# Recognition of FliT by a helical minibinder

The binder covers a largely helical surface of the flagellar protein FliT from Spirochaetia. Aliphatic and aromatic side chains make much of this surface hydrophobic, while arginines and aspartates offer partners for salt bridges. The 84-residue minibinder meets it mainly through its third helix, with further contacts from the second and fourth.

Target sequence: MDRQIVMIDSAARSMQEMLLLPRDEALDIITRALLDELGDRNTRLENVLRSSKAEQTAFLRGVVGKVEASLRQKDEYDEDAVSRGIQKIMKIWHESWSLGTH

Starting binder sequence: SGKFLRKLLSVLIELIETGDVEKAEREYEEVLKETKKEGTPEDVIRVKEAFLIILMLLVMGMPKAAEAYLRRLEKEIEEEEAAA

All structures here are modeled, and the effects on binding are estimates that no experiment has tested. Each mutant is made from the running best, initially the starting design, and compared with it.

## 1. Glu49Leu + Met62Gln + Tyr69Phe

Glu49Leu + Met62Gln + Tyr69Phe is predicted to weaken binding greatly. In the starting binder, Glu49 on helix 3 forms salt bridges with target Arg13 and Arg23, loop residue Met62 lies against target Gln4 and Gly100, and Tyr69 meets target Ile5. Leucine cannot keep those salt bridges, a plausible cost, but the mutant cannot be placed reliably on FliT and the three effects are inseparable.

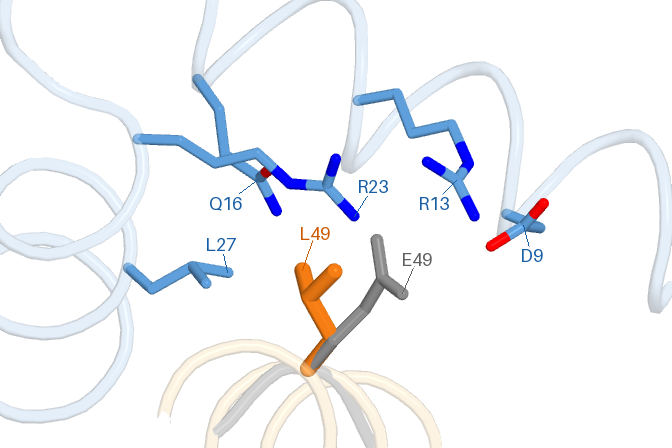
Glu49Leu laid onto the earlier pose, with the old side chain gray, the new one orange, and target residues including Arg13, Arg23 and Leu27 blue. Throughout, dashed lines are the polar contacts of just the one model drawn; the text counts only contacts that most of the models share.

## 2. Ile13Lys + Lys75Glu

Predicted binding is essentially unchanged by Ile13Lys + Lys75Glu. These binder positions, on helices 1 and 4, make no lasting contact with FliT before or after mutation, which may explain why their charge matters so little. The starting design remains the running best.

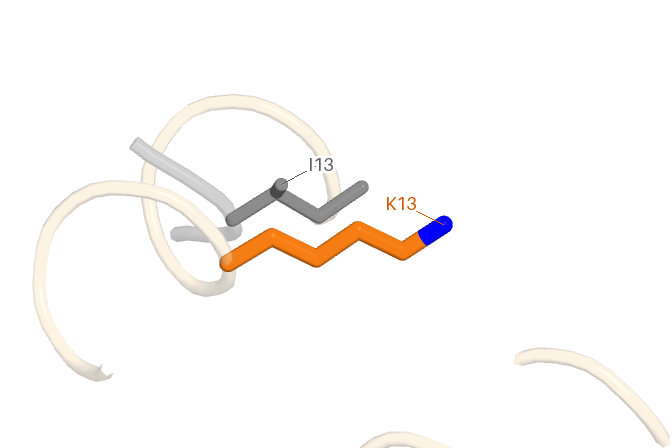
Ile13Lys, with no target residue near enough to be drawn.

## 3. Glu25Phe + Ala65Arg

A large loss of binding is predicted for Glu25Phe + Ala65Arg. Binder Glu25, on helix 2, pairs with target Arg32 and rests against target Leu35, while Ala65 on helix 4 only grazes the target's N-terminal residues. Phenylalanine removes the complementary charge, and arginine may be too long for the alanine's place. Without a dependable model of the complex, both explanations are tentative.

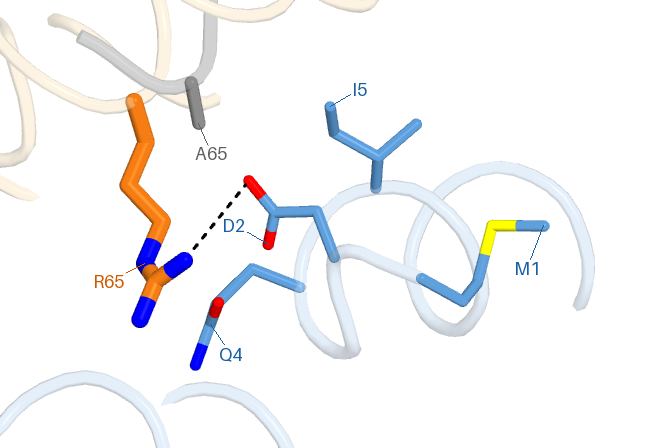
Ala65Arg beside target Met1, Asp2, Gln4 and Ile5.

## 4. Met56Gln + Ala68Met

Met56Gln + Ala68Met is expected to weaken binding sharply. Binder Met56 projects from helix 3 among target Ile8, Ala12, Met15 and Trp93, whereas binder Ala68 hardly reaches FliT. Glutamine is close to methionine in size, but burying its amide among nonpolar groups is probably costly. The mutant has no well-defined bound arrangement, and the added bulk at position 68 could also contribute.

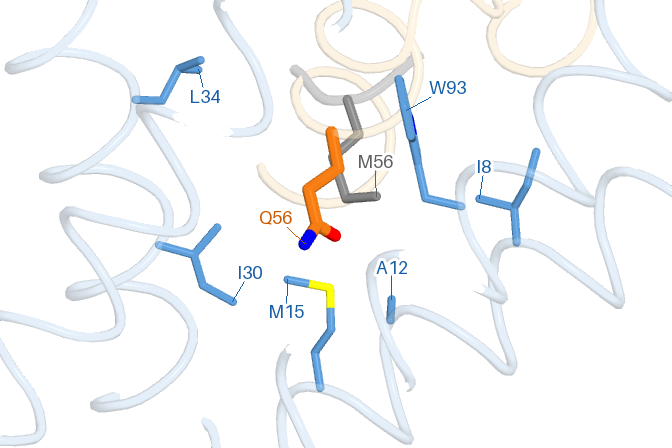
Met56Gln with target residues including Ile8, Ala12, Met15 and Trp93.

## 5. Val59Ile + Met60Phe + Lys75Arg

Together, Val59Ile + Met60Phe + Lys75Arg are predicted to weaken binding greatly. Near the end of helix 3, binder Val59 contacts target Leu38, Phe59 and Trp97, and binder Met60 contacts target Ile8, Trp93, Ser96 and Trp97. Binder Lys75 has no regular partner on FliT. Enlarging two adjacent side chains at once might crowd the interface, but no trustworthy model is available to show this or to implicate any one mutation.

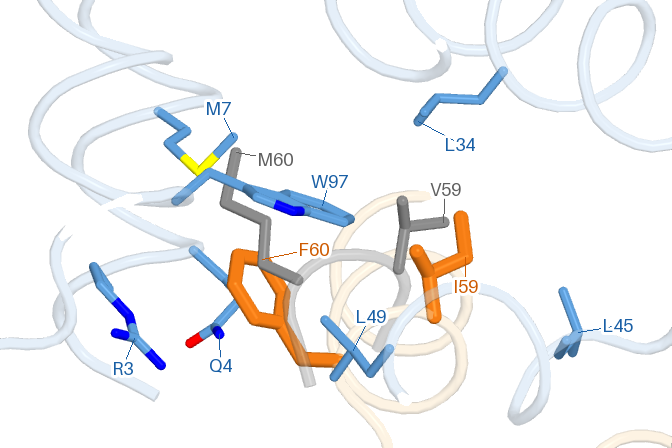
Met60Phe and Val59Ile with target residues including Met7, Leu34, Leu45 and Trp97.

## 6. Glu49Arg + Leu55Asn

Modeled binding falls steeply with Glu49Arg + Leu55Asn. The first mutation puts a positive charge where the binder had paired with target Arg13 and Arg23. The second puts a polar amide where leucine had covered target Leu34 and Leu35. Charge repulsion and lost hydrophobic contact are both reasonable inferences, although the mutant's position on FliT is uncertain.

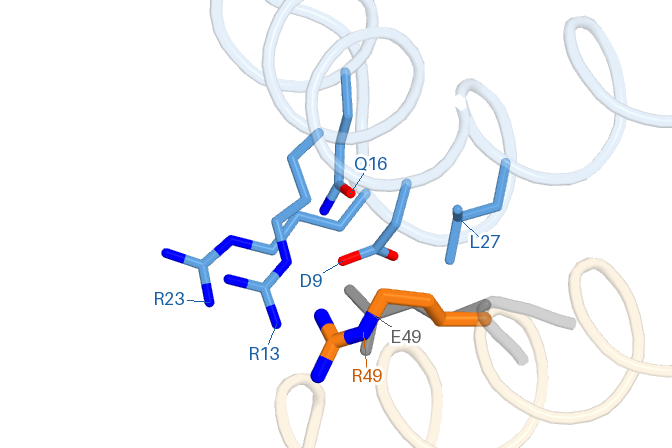
Glu49Arg with target Asp9, Arg13, Gln16, Arg23 and Leu27.

## 7. Leu58Ile + Val59Ala

Leu58Ile + Val59Ala is predicted to weaken binding. Isoleucine at binder position 58 keeps the contact with target Leu45. Alanine at 59, however, gives up valine's packing against target Leu38, Phe59 and Trp97 and only brushes the surface. Binder Lys48 also loses its hydrogen bond to the backbone of target Asp24. An underfilled hydrophobic site seems the likeliest cause, though the two mutations are not tested separately.

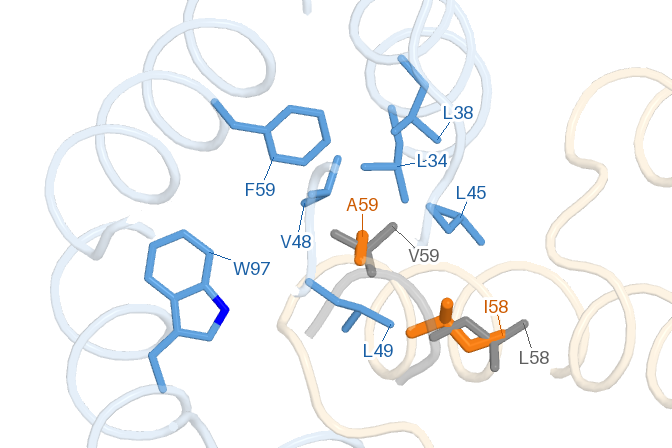
Val59Ala and Leu58Ile with target residues including Leu38, Leu45, Phe59 and Trp97.

## 8. Glu27Lys + Met60Phe

Glu27Lys + Met60Phe is predicted to strengthen binding. Binder Phe60 meets the same target residues as the methionine did: Ile8, Trp93, Ser96 and Trp97. A rigid aromatic ring may suit this tryptophan-lined site better than a flexible chain. Binder position 27 makes no persistent contact, but its charge reversal could still contribute.

Elsewhere, binder Ile53 and Ala65 gain contacts with target Ile8 and Gln4, respectively, while binder Glu49 loses target Arg13 and binder Val59 loses target Leu38. Both mutations are carried forward in the new running best.

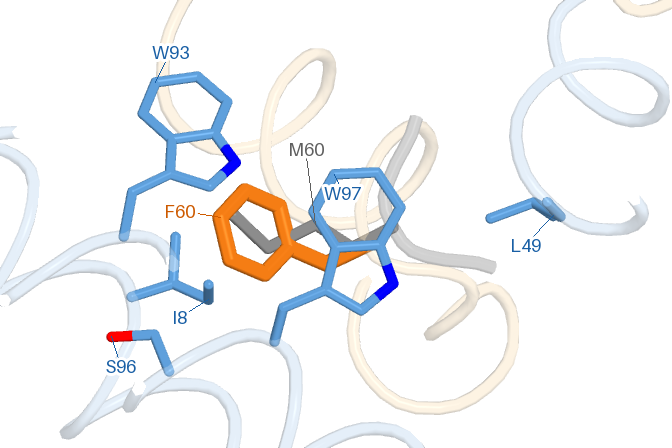
Met60Phe with target Ile8, Leu49, Trp93, Ser96 and Trp97.

## 9. Lys48Asn + Leu52Met + Gly61Leu

Much weaker binding is predicted for Lys48Asn + Leu52Met + Gly61Leu, all on helix 3. Binder Lys48 bridges target Asp24 and Asp28, which a short, neutral asparagine cannot do by charge pairing. Binder Leu52 sits against target Ile30, and binder Gly61 lies just within reach of target Leu49, where there may be little room for a side chain. No convincing complex emerges to distinguish these possible costs.

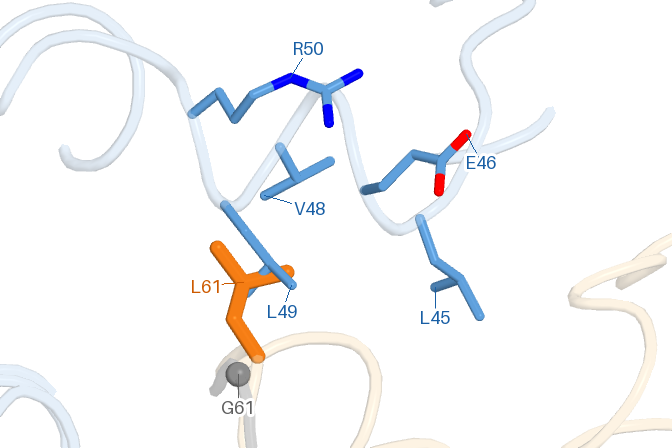
Gly61Leu laid onto the earlier pose, near target Leu45, Glu46, Val48, Leu49 and Arg50.

## 10. Ile53Thr + Arg72Glu

With Ile53Thr + Arg72Glu, binding is predicted to weaken substantially. In the running best, binder Ile53 touches target Ile8, and Arg72 on helix 4 touches target Ile5. Neither replacement holds a contact, and binder Lys64 and Ala65 also lose their packing against target Met1 and Gln4. The pair appears to loosen the hold on FliT's N-terminal segment, which need not mean that either mutation would do so alone.

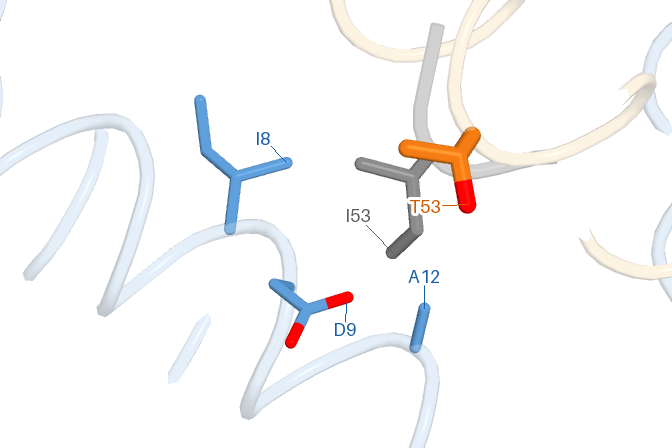
Ile53Thr near target Ile8, Asp9 and Ala12.

## 11. Ile53Thr + Met62Asn + Pro63Asp

Stronger binding is predicted for Ile53Thr + Met62Asn + Pro63Asp. Binder Thr53 only skims target Ile5 and Ile8. In the binder's loop, Asn62 gives up methionine's contacts with target Gln4, Ile8 and Gly100, and position 63 stays clear of FliT. Meanwhile, binder Leu52 gains target Ile8, and binder Met56 gains target Gln4 and Met7. Binder Glu49 no longer lies near the like charge of target Asp9, although some packing against target Arg23 and Leu35 is lost.

Smaller side chains may let the target's N-terminal helix settle differently against helix 3, but no single mutation can take the credit. All three enter the running best.

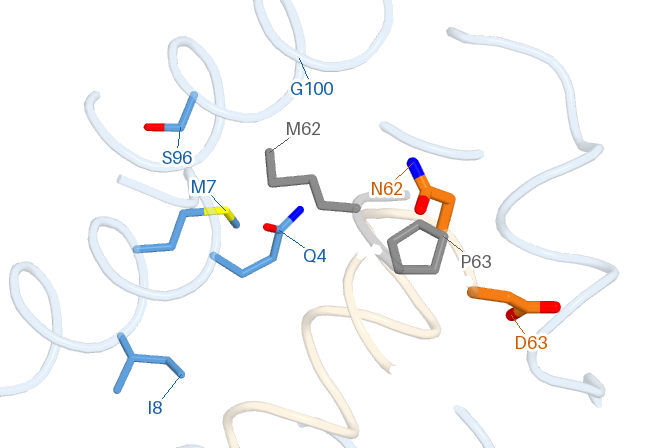
Met62Asn and Pro63Asp with target Gln4, Met7, Ile8, Ser96 and Gly100.

## 12. Val59Ile

Val59Ile leaves predicted binding about the same and is not retained. Isoleucine keeps valine's contacts with target Leu38, Val48 and Phe59 and adds target Leu45, so the site seems to accept an extra carbon without rewarding it. Binder Ile59 and Phe60 coexist here, which suggests that any crowding in mutant 5 depends on the surrounding sequence.

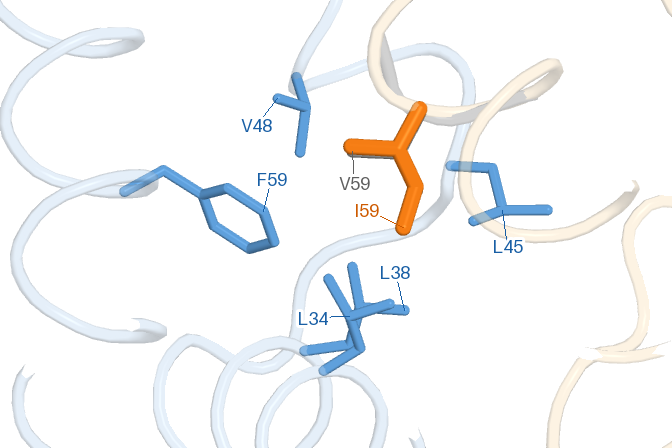
Val59Ile among target Leu34, Leu38, Leu45, Val48 and Phe59.

## 13. Arg72Glu

Arg72Glu alone has little effect on predicted binding, and the running best stands. Binder Arg72 now forms a salt bridge with target Asp2, whereas glutamate finds no partner. An ion pair near a chain end, probably mobile and well solvated, may be worth little. This mutant contains both mutations of mutant 10, so their earlier cost also appears to depend on context.

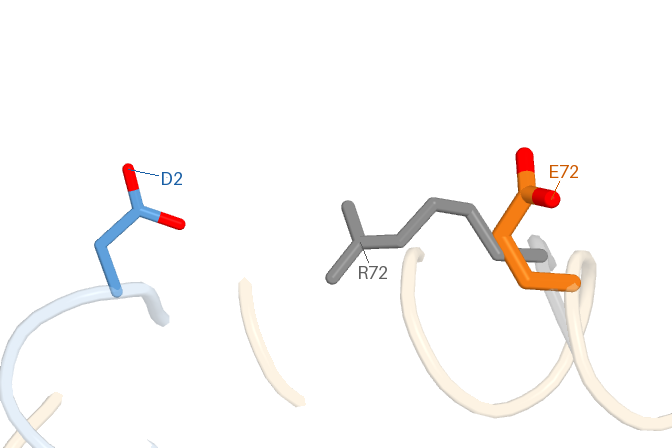
Arg72Glu near target Asp2.

## 14. Glu49Met

Glu49Met is predicted to weaken binding severely. The binder trades a salt bridge with target Arg23 and packing against target Leu27 for a contact with target Ile8. Binder Leu52 also loses target Thr31, and binder Met56 loses target Gln4 and Met7, although binder Phe51 regains target Leu35. This single mutation isolates the value of the glutamate, probably through its charge, and agrees with the losses in the mutants carrying leucine or arginine here.

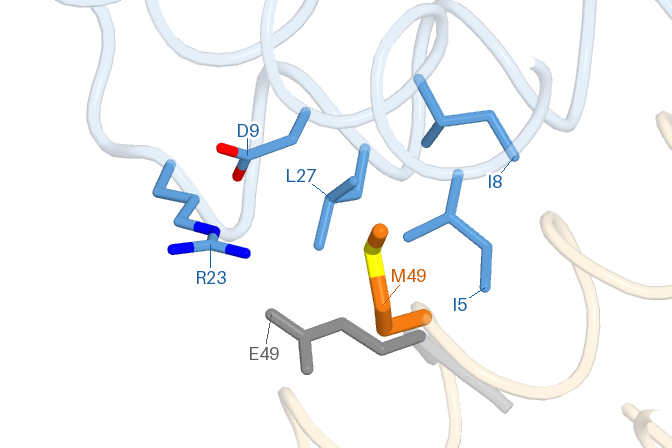
Glu49Met with target Ile5, Ile8, Asp9, Arg23 and Leu27.

## 15. Leu57Asn

Leu57Asn is predicted to strengthen binding and joins the running best. Binder Leu57, on helix 3, lay against target Ile8 in the starting design, but by now its neighbors are the polar target residues Asp2 and Gln4. Asparagine keeps only the Gln4 contact, and binder Phe60 loses its packing against that residue. An amide may suit these polar surroundings better, though the contacts alone do not explain the gain.

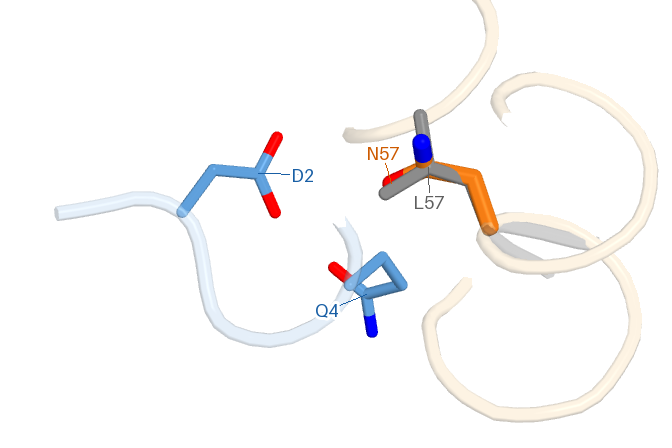
Leu57Asn beside target Asp2 and Gln4.

## 16. Ile45Tyr

For Ile45Tyr, the prediction is far weaker binding. Binder Ile45, on helix 3, rests on target Asp24. Tyrosine keeps this contact, reaches target Arg23 and Leu27, and forms a hydrogen bond with the arginine. However, binder Glu49 loses its packing against target Leu27, and the backbone hydrogen bond between binder Phe60 and target Gln4 disappears. The large ring may gain its local contacts at the expense of the fit along the helix.

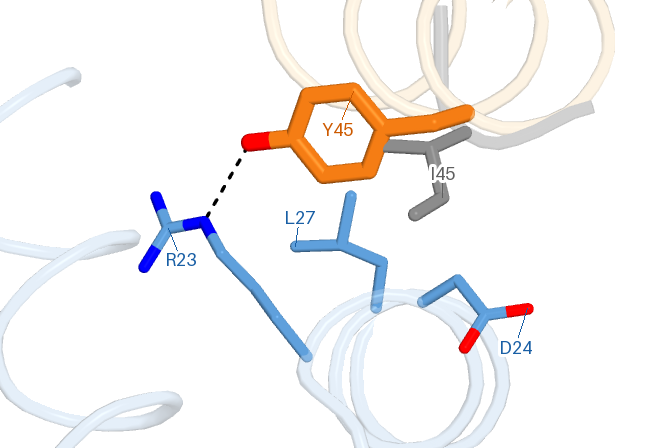
Ile45Tyr with target Arg23, Asp24 and Leu27.

## 17. Ile45Val + Lys48Glu

Ile45Val + Lys48Glu is expected to weaken binding, and neither mutation is kept. Binder Val45 contacts target Arg23 as well as Asp24. Glutamate at binder position 48 forfeits lysine's salt bridges to target Asp24 and Asp28 and brings a negative charge close to the latter. Farther along, target Gln4 exchanges its hydrogen bond with binder Phe60 for one with binder Asn62. The charge reversal is the more likely cause, although the valine may contribute.

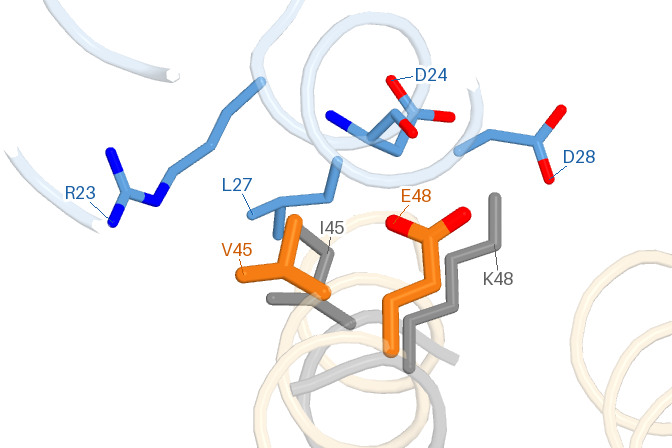
Lys48Glu and Ile45Val with target Arg23, Asp24, Leu27 and Asp28.

## The resulting design

The best design overall is mutant 15, which carries Glu27Lys + Ile53Thr + Leu57Asn + Met60Phe + Met62Asn + Pro63Asp. It is predicted to bind far more strongly than the starting design, and its interface is modeled with confidence.

Final binder sequence: SGKFLRKLLSVLIELIETGDVEKAERKYEEVLKETKKEGTPEDVIRVKEAFLTILMNLVFGNDKAAEAYLRRLEKEIEEEEAAA

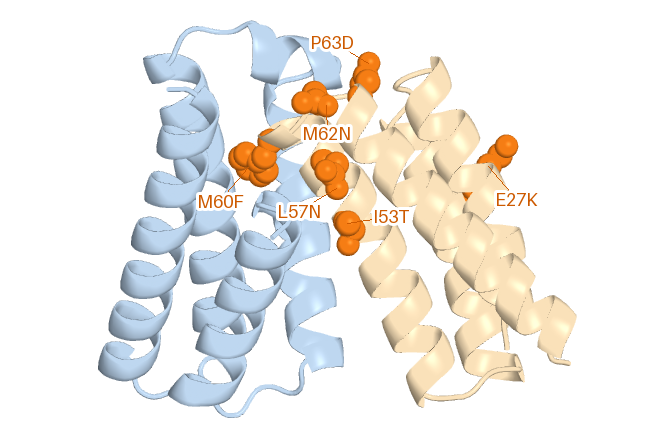
The whole final complex, with the target pale blue, the binder pale orange, and side chains that differ from the start as orange spheres.

## What FliT wants from a binder

The predictions favor a continuous hydrophobic face on helix 3. Binder Leu52, Leu55 and Met56 together cover target Met7, Ile8, Ile30, Leu34, Leu35 and Trp93, and binder Leu58 covers target Leu45. Valine or isoleucine suits binder position 59. The favored design has phenylalanine at 60, which ends up against target Met7, Phe59, Leu60 and Trp97, with backbone hydrogen bonds to target Arg3 and Gln4.

Beside this face, the models favor complementary charges: binder Lys48 for target Asp24 and Asp28, binder Glu49 for target Arg23, and binder Glu25 for target Arg32. The evidence is most direct for Glu49. They also prefer isoleucine to tyrosine at binder position 45, and asparagine to leucine at 57 once that position faces polar neighbors.

The changes to avoid, on these predictions, are removing or reversing those charges and probably also introducing amides at binder positions 55 and 56 or shrinking 59 to alanine, though the latter changes appear only in combinations. Added contacts do not by themselves signal stronger predicted binding, and a mutation's effect needs reassessing whenever its neighbors change.